Substitutions in a minibinder against a Spirochaetota zinc/iron-chelating domain-containing protein

The starting design was a helical minibinder of 66 residues: MTYEELAEKIEEALKDPDARKRARKVKALVEEFFEENRYMSPQWYTKKEWREIGRVVDRVEEEANQ

Its target was a zinc/iron-chelating domain-containing protein from Spirochaetota: MNDTDKNSFLDNGLQFECISCGHCCRHESGYVFLSEKDINGLAAYQHLSAEIFTKQYCRMVNIGTDIRVSLLETSDNDCIFWNQKCTVYEARPHQCRTYPFWPSIVSSKEQWCREGCDCPGIGRGKNYSREEIHRILEEIKRNKLISCGK

Predicted complex (target, then binder):
Amino acid sequence: MNDTDKNSFLDNGLQFECISCGHCCRHESGYVFLSEKDINGLAAYQHLSAEIFTKQYCRMVNIGTDIRVSLLETSDNDCIFWNQKCTVYEARPHQCRTYPFWPSIVSSKEQWCREGCDCPGIGRGKNYSREEIHRILEEIKRNKLISCGK
Amino acid sequence: MTYEELAEKIEEALKDPDARKRARKVKALVEEFFEENRYMSPQWYTKKEWREIGRVVDRVEEEANQ
């Protein structure tokens, strides 16, 4: 059981809705790490094989103890699928689909509020209960990100 | 753990005079960090910081193999 399971901050749930502001997709966006399930879903959405999708839209990222697979970025450091909106929204990778309910963001009121400074969808929309948030956090732990070893 | 906490623990691990022990300690810390912080948030863990983690791991592995 991790510290987020005992965090009273989550007792009344948290509100979020995506309003397509693009902040998390643009301007020095982070890596979007992929599972095989993510690649299969995106490839199907794009009408490509997983192999071709990987060659066209992904890169390998050295994280020190492992090599992971991430979506590419444009030269402007935007996610390769950002064009005025996320053009693959219905097939978003698990990382994007679970945002902002990541361990680092929901670890405290301070971290949640800090994220809200950059994402106007935080604090509005659907209320995610404590139980739903914990289920999402467990899904993240179980998500098998592609690992290419070192 | 946070990136700041990771950095502090790595600094402590690097004080070990045994190169193989330094490598084991640093790699274990990095693995723990990424198990807890599986998805990168651009507001908290920039690509620069992620590259720095990689450089440190590469360095301790090099030292352990000399």

All structures and outcomes here were computed, and no binding was measured. The binder's second and third helices lay against the target loop from Ile63 to Thr65, and the third also reached target Tyr31, Phe33 and Glu73. The binder loop joining these helices ran across the target surface, setting its Tyr39 among target Gln95, Trp102, Ile140 and Leu145. Each trial altered the binder and was compared with the reference, the best design up to that point.

1. Lys27→Asn and Pro42→Ala replaced a lysine resting on target Thr65 and a proline grazing target Ser29 and Gly30. Engineered into the reference, the pair was predicted to preserve binding, and the reference stood. Asn27 still met Thr65, and Ala42 settled against Ser29, so the new side chains apparently did much the same work.

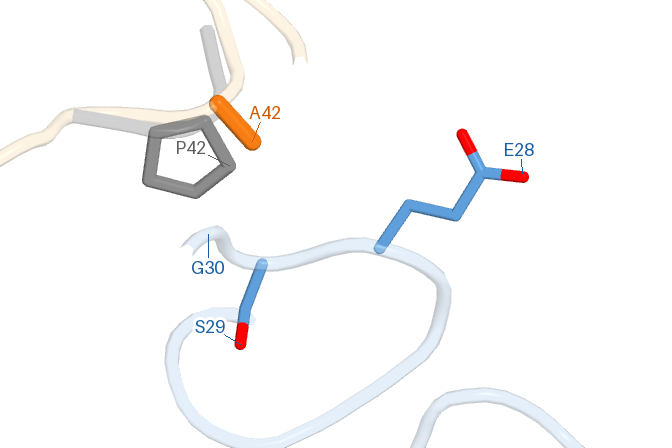
Pro42→Ala beside target Glu28, Ser29 and Gly30, with the old side chain gray, the new one orange and target residues blue. Only one of the repeated predictions is pictured each time, with dashes for its possible hydrogen bonds; the description keeps to bonds found in a majority of the models.

2. Lys27→Ala and Glu31→Phe changed two residues lying against target Thr65. The variant's predicted binding was judged worse than the reference's. It could not be placed reliably on the target, so no contacts explained the loss, and neither substitution could be singled out.

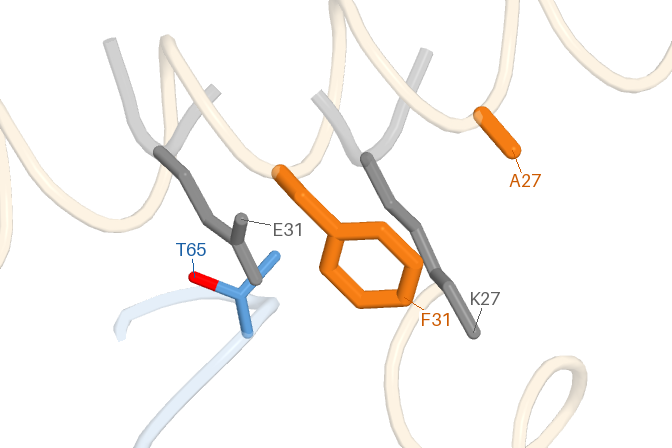
Glu31→Phe and Lys27→Ala near target Thr65, overlaid on the reference pose.

3. Val57→Ala shortened a third-helix side chain that touched target Gly64 and Thr65. Relative to the reference, it seemed to disfavor complex formation in the prediction. No dependable binding arrangement emerged, suggesting that alanine was too small to support the helix against this target loop.

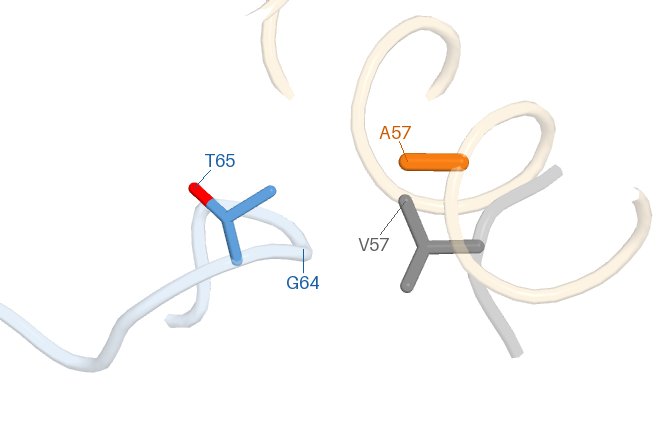
Val57→Ala with target Gly64 and Thr65.

4. Arg38→Lys was paired with Val57→Leu. Arg38, in the binder loop, had hydrogen-bonded to the backbone of target Ile140 and Asn143, while Val57 met target Gly64 and Thr65. Predicted binding held, and the reference was unchanged. Lys38 kept those bonds and reached the backbone of target Lys141, and Leu57 covered the same patch as valine. Both looked like adequate stand-ins, although binder Asp58 lost its salt bridge to target Lys150.

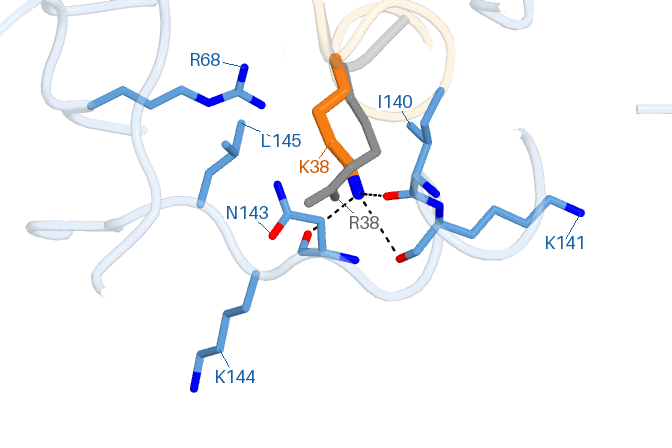
Arg38→Lys with target Arg68, Ile140, Lys141, Asn143 and Leu145.

5. Gln43→Ser changed a loop residue lying on target Asp118, and Gly54→Ala a third-helix residue just brushing target Gly64. Built into the reference, they were predicted to tighten binding greatly, and the variant became the new reference. Ser43 hydrogen-bonded to target His23, Glu115 and Asp118, while Ala54 pressed against target Asn62 and Ile63. A short hydroxyl side chain probably suited the acidic patch, and alanine may have filled a gap and steadied the helix. Their shares were not separated.

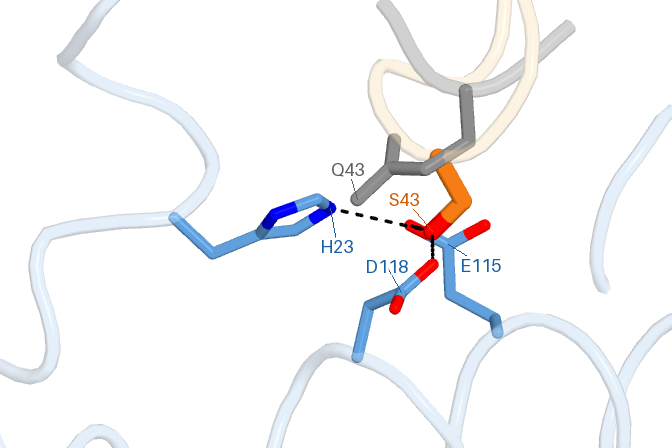
Gln43→Ser with target His23, Glu115 and Asp118.

6. Arg38→Pro removed an arginine that bonded to the backbone of target Ile140, Lys141 and Asn143 but sat near the positive target Arg68. Set against the reference, its computed binding was judged better, and it was carried forward. Pro38 touched Ile140 and made a backbone hydrogen bond to Arg68. Relief of charge repulsion and a stiffer loop may have outweighed the lost bonds; lysine had offered neither.

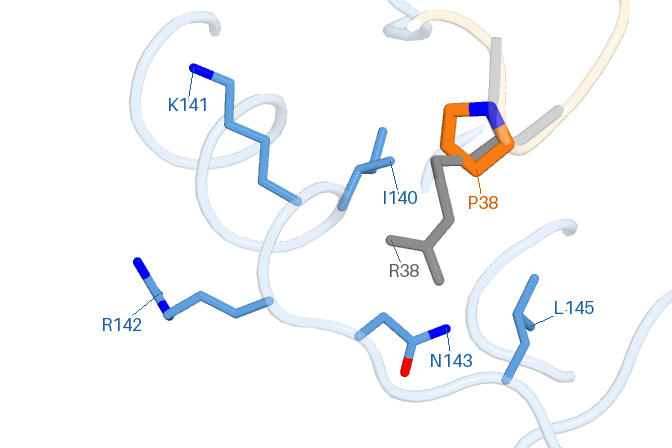
Arg38→Pro with target Ile140, Lys141, Asn143 and Leu145.

7. Lys47→Arg and Ile53→Phe altered the third helix. Lys47 had hydrogen-bonded to the backbone of target Glu28 and Gly30 and formed a salt bridge with target Glu73, whereas Ile53 hardly reached target Ile63. In the model, the pair seemed to disfavor complex formation strongly. Arg47 kept the salt bridge but lost the backbone bonds, and Phe53 gained nothing. The broader arginine may have fitted poorly, though phenylalanine could also have contributed.

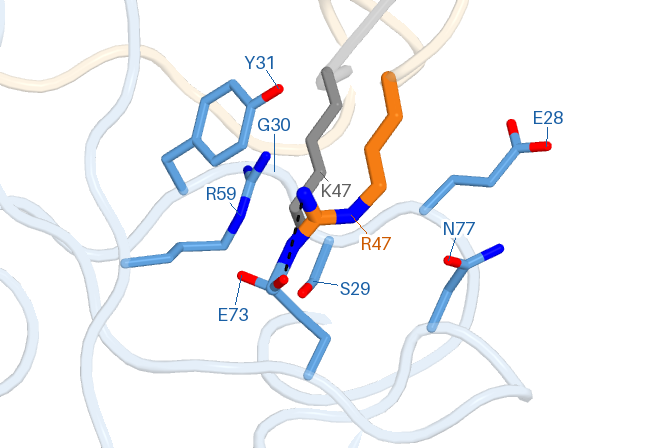
Lys47→Arg with target Glu28, Gly30, Tyr31 and Glu73.

8. Met40→Pro replaced a loop residue that by then only skimmed target Trp102. Predicted binding worsened. Pro40 lay against target Gly30, Tyr31, Phe33 and Gln95, while binder Ser41 lost touch with target Ile105. The added contacts did not explain the result; proline may have constrained this version of the loop unfavorably.

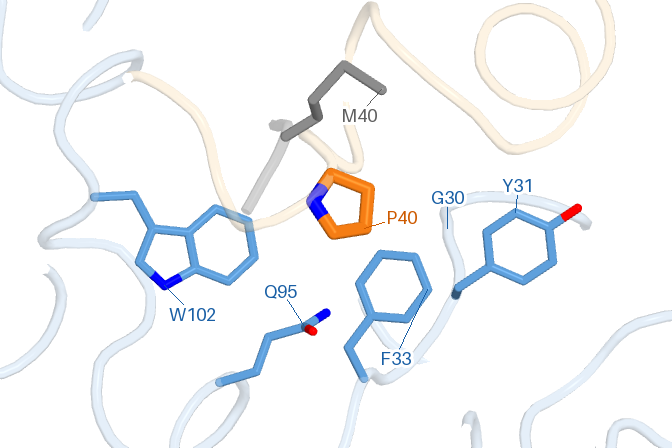
Met40→Pro with target Gly30, Tyr31, Phe33, Gln95 and Trp102.

9. Asp18→Gly, Pro42→Tyr and Asp58→Glu came together. Asp18 had no lasting target contact, Pro42 nestled among target His23, Cys24, Tyr99 and Trp102, and Asp58 bonded to target Asn62 and Lys150. Introduced into the reference, the set was predicted to loosen binding. Tyr42 gained a hydrogen bond to target Gln95, but Glu58 held neither of aspartate's partners, and binder Ser43 lost its bond to target His23. Those polar losses may have outweighed the gain.

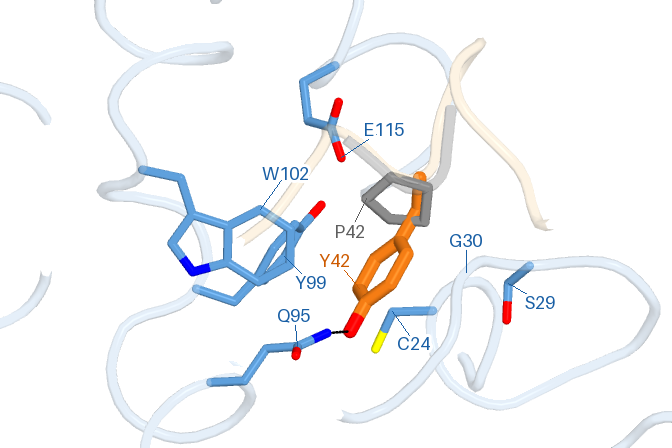
Pro42→Tyr with target Cys24, Ser29, Gln95, Tyr99 and Trp102.

10. Tyr45→Phe, Trp50→Ile and Ala64→Glu were combined. Tyr45 had grazed target Gly30, Trp50 covered target Tyr31, Phe33 and Ile63, and Ala64 lay outside the interface. Modelled binding was judged equivalent, so the reference stayed. Ile50 retained Tyr31 and Ile63, suggesting that the large ring was dispensable, while binder Ser43 lost its bonds to target His23 and Asp118.

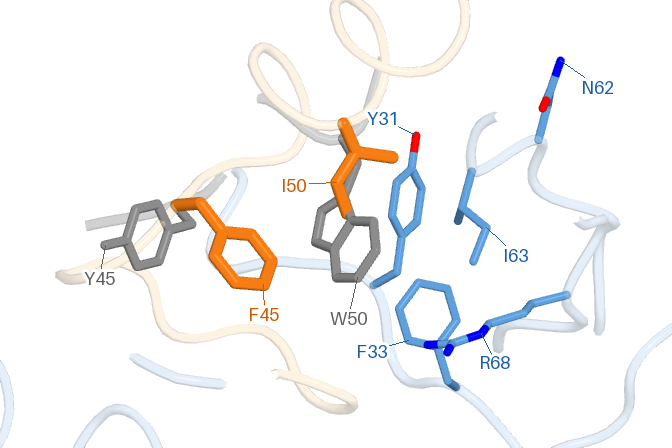
Trp50→Ile and Tyr45→Phe with target Tyr31, Phe33 and Ile63.

11. Lys27→Gln and Phe34→Asn changed residues touching target Thr65 and Ile63, respectively. Alongside them, Tyr39→Ile removed a ring that lay on target Gln95, Trp102, Ile140 and Leu145 and hydrogen-bonded to target His94 and Asn143. Relative to the reference, the set was predicted to disfavor complex formation severely. The binder's placement became uncertain. Losing both aromatic side chains from largely nonpolar patches was a plausible cause.

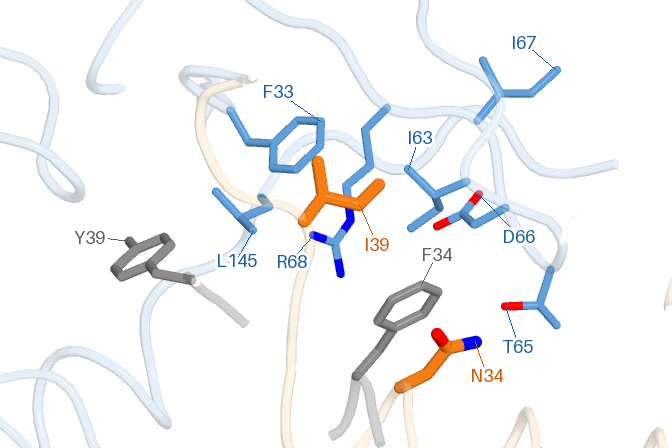
Tyr39→Ile and Phe34→Asn, overlaid on the reference pose, with target Phe33, Ile63, Arg68 and Leu145.

12. Trp50→Thr removed the third-helix ring spanning target Tyr31, Phe33 and Ile63. Predicted binding improved, and this variant became the reference. Thr50 kept Tyr31 and Ile63, while binder Met40 settled onto target Gly30 and Tyr31, and binder Tyr39 onto target His94. The smaller residue may have let the loop reseat. Isoleucine had brought no gain, but it was bulkier than threonine and had come with other substitutions.

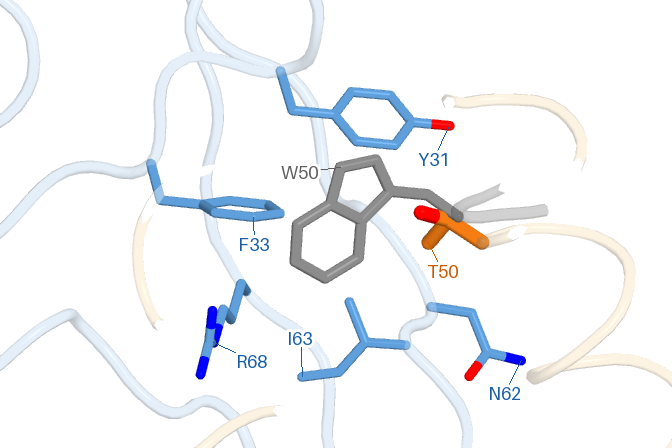
Trp50→Thr with target Tyr31, Phe33 and Ile63.

13. Phe34→Asn, Tyr39→His and Pro42→Arg replaced the ring on target Ile63, the tyrosine bonded to target His94 and Asn143, and a proline then resting on target Ser29. Placed in the reference, they were expected to loosen binding. Asn34 bonded to the Ile63 backbone, and Arg42 reached target His23 and Cys24. His39 bonded to target Gln95 but lost target His94, Asn143 and Leu145. Its shorter reach may have mattered, although it was not tested alone.

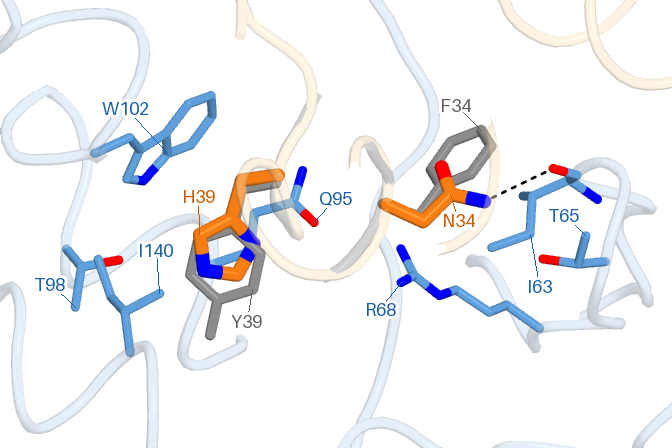
Tyr39→His and Phe34→Asn with target Ile63, Gln95, Trp102 and Ile140.

14. Glu31→Asp and Phe34→Lys altered second-helix residues lying on target Thr65 and Ile63, respectively. The variant's computed binding was judged worse. Both new residues hydrogen-bonded to Thr65, and Lys34 formed a salt bridge with target Asp66 but left Ile63. The polar gains apparently did not repay the lost nonpolar contact.

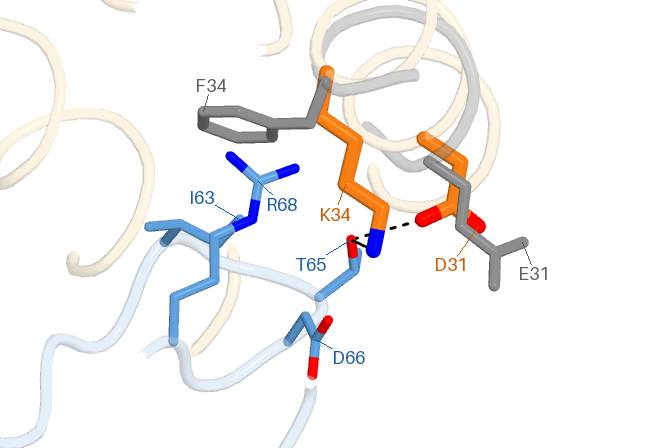
Phe34→Lys and Glu31→Asp with target Ile63, Thr65 and Asp66.

15. Glu36→Arg, Met40→Pro and Trp44→Val were made together. Glu36 had brushed target Pro103, Met40 lay on target Gly30 and Tyr31, and Trp44 on target Ser104 and Gln111. In the prediction, the set seemed to favor complex formation, and it became the reference. Arg36 remained peripheral, Pro40 added target Phe33, and Val44 sat against target Ser104 and Ile105. Since Pro40 alone had been unfavorable earlier, either the smaller residues at binder positions 44 and 50 accommodated it, or its companions outweighed its cost.

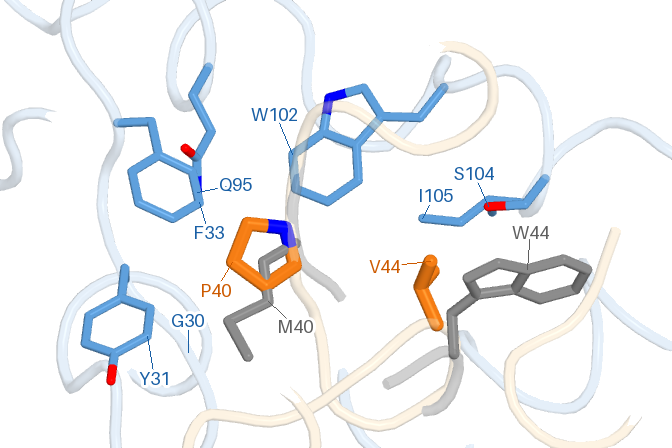
Met40→Pro and Trp44→Val with target Gly30, Tyr31, Phe33, Ser104 and Ile105.

16. Glu4→Lys and Asp18→Ser changed residues outside the interface, and Glu31→Lys one touching target Thr65. Predicted binding held, and the set was not adopted. Lys31 only grazed Thr65, while binder Ser43 gained a backbone hydrogen bond to target Gln111. The charge at these substituted positions seemed to matter little.

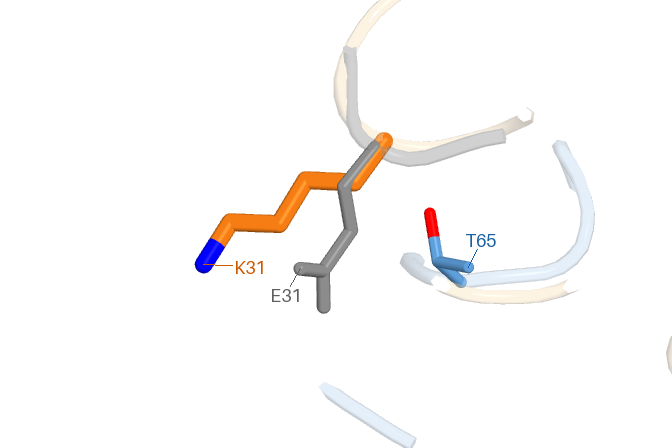
Glu31→Lys with target Thr65.

17. Tyr39→Leu removed the tyrosine bonded to target His94 and Asn143, and Pro42→Tyr a proline then touching target Asp118. Engineered into the reference, the pair was predicted to preserve binding and was not kept. Leu39 retained only target Gln95 and Trp102, but Tyr42 hydrogen-bonded to the backbone of target Arg26 and Glu28, and binder Lys47 to that of target Glu28 and Asn77. These gains may have offset the losses.

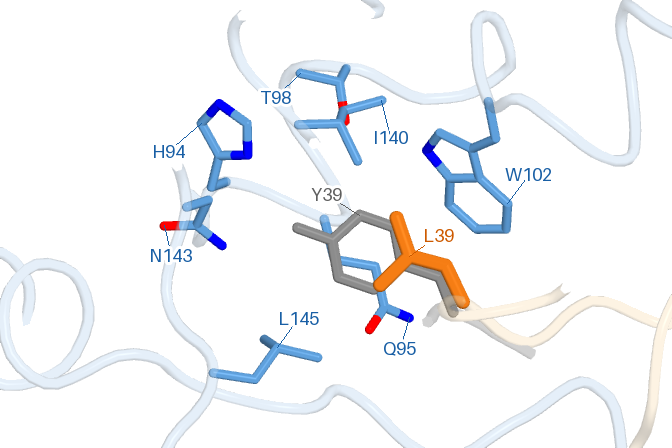
Tyr39→Leu with target His94, Gln95, Trp102, Ile140 and Asn143.

The best design came from trial 15 and was predicted to bind far better than the start, with a confidently modelled interface. It carried Glu36→Arg, Arg38→Pro, Met40→Pro, Gln43→Ser, Trp44→Val, Trp50→Thr and Gly54→Ala.

Final sequence: MTYEELAEKIEEALKDPDARKRARKVKALVEEFFERNPYPSPSVYTKKETREIARVVDRVEEEANQ

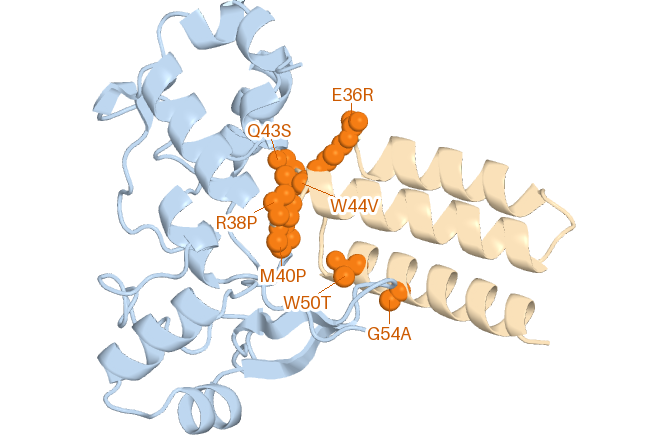
The final complex, with the target pale blue, the binder pale orange and side chains that differ from the start as orange spheres.

Against this target, the predictions favored nonpolar cover for the target stretch from Asn62 to Thr65, supplied by binder Phe34, Ala54 and a residue larger than alanine at 57. In the binder loop they favored proline over a positive charge at 38, near target Arg68, and a tyrosine at 39 spanning target His94, Trp102 and Asn143. Leucine sufficed there in the company of binder Tyr42. Compact side chains did well elsewhere: binder Thr50 on its own, and Ser43, Val44 and Pro40 within combinations. Binder Lys47 and Asp58 supplied charges complementary to target Glu73 and Lys150. The predictions argued against polar residues at binder position 34, isoleucine or histidine at 39, and even the charge-conserving Arg47 and Glu58, although each of these was tried only alongside other substitutions.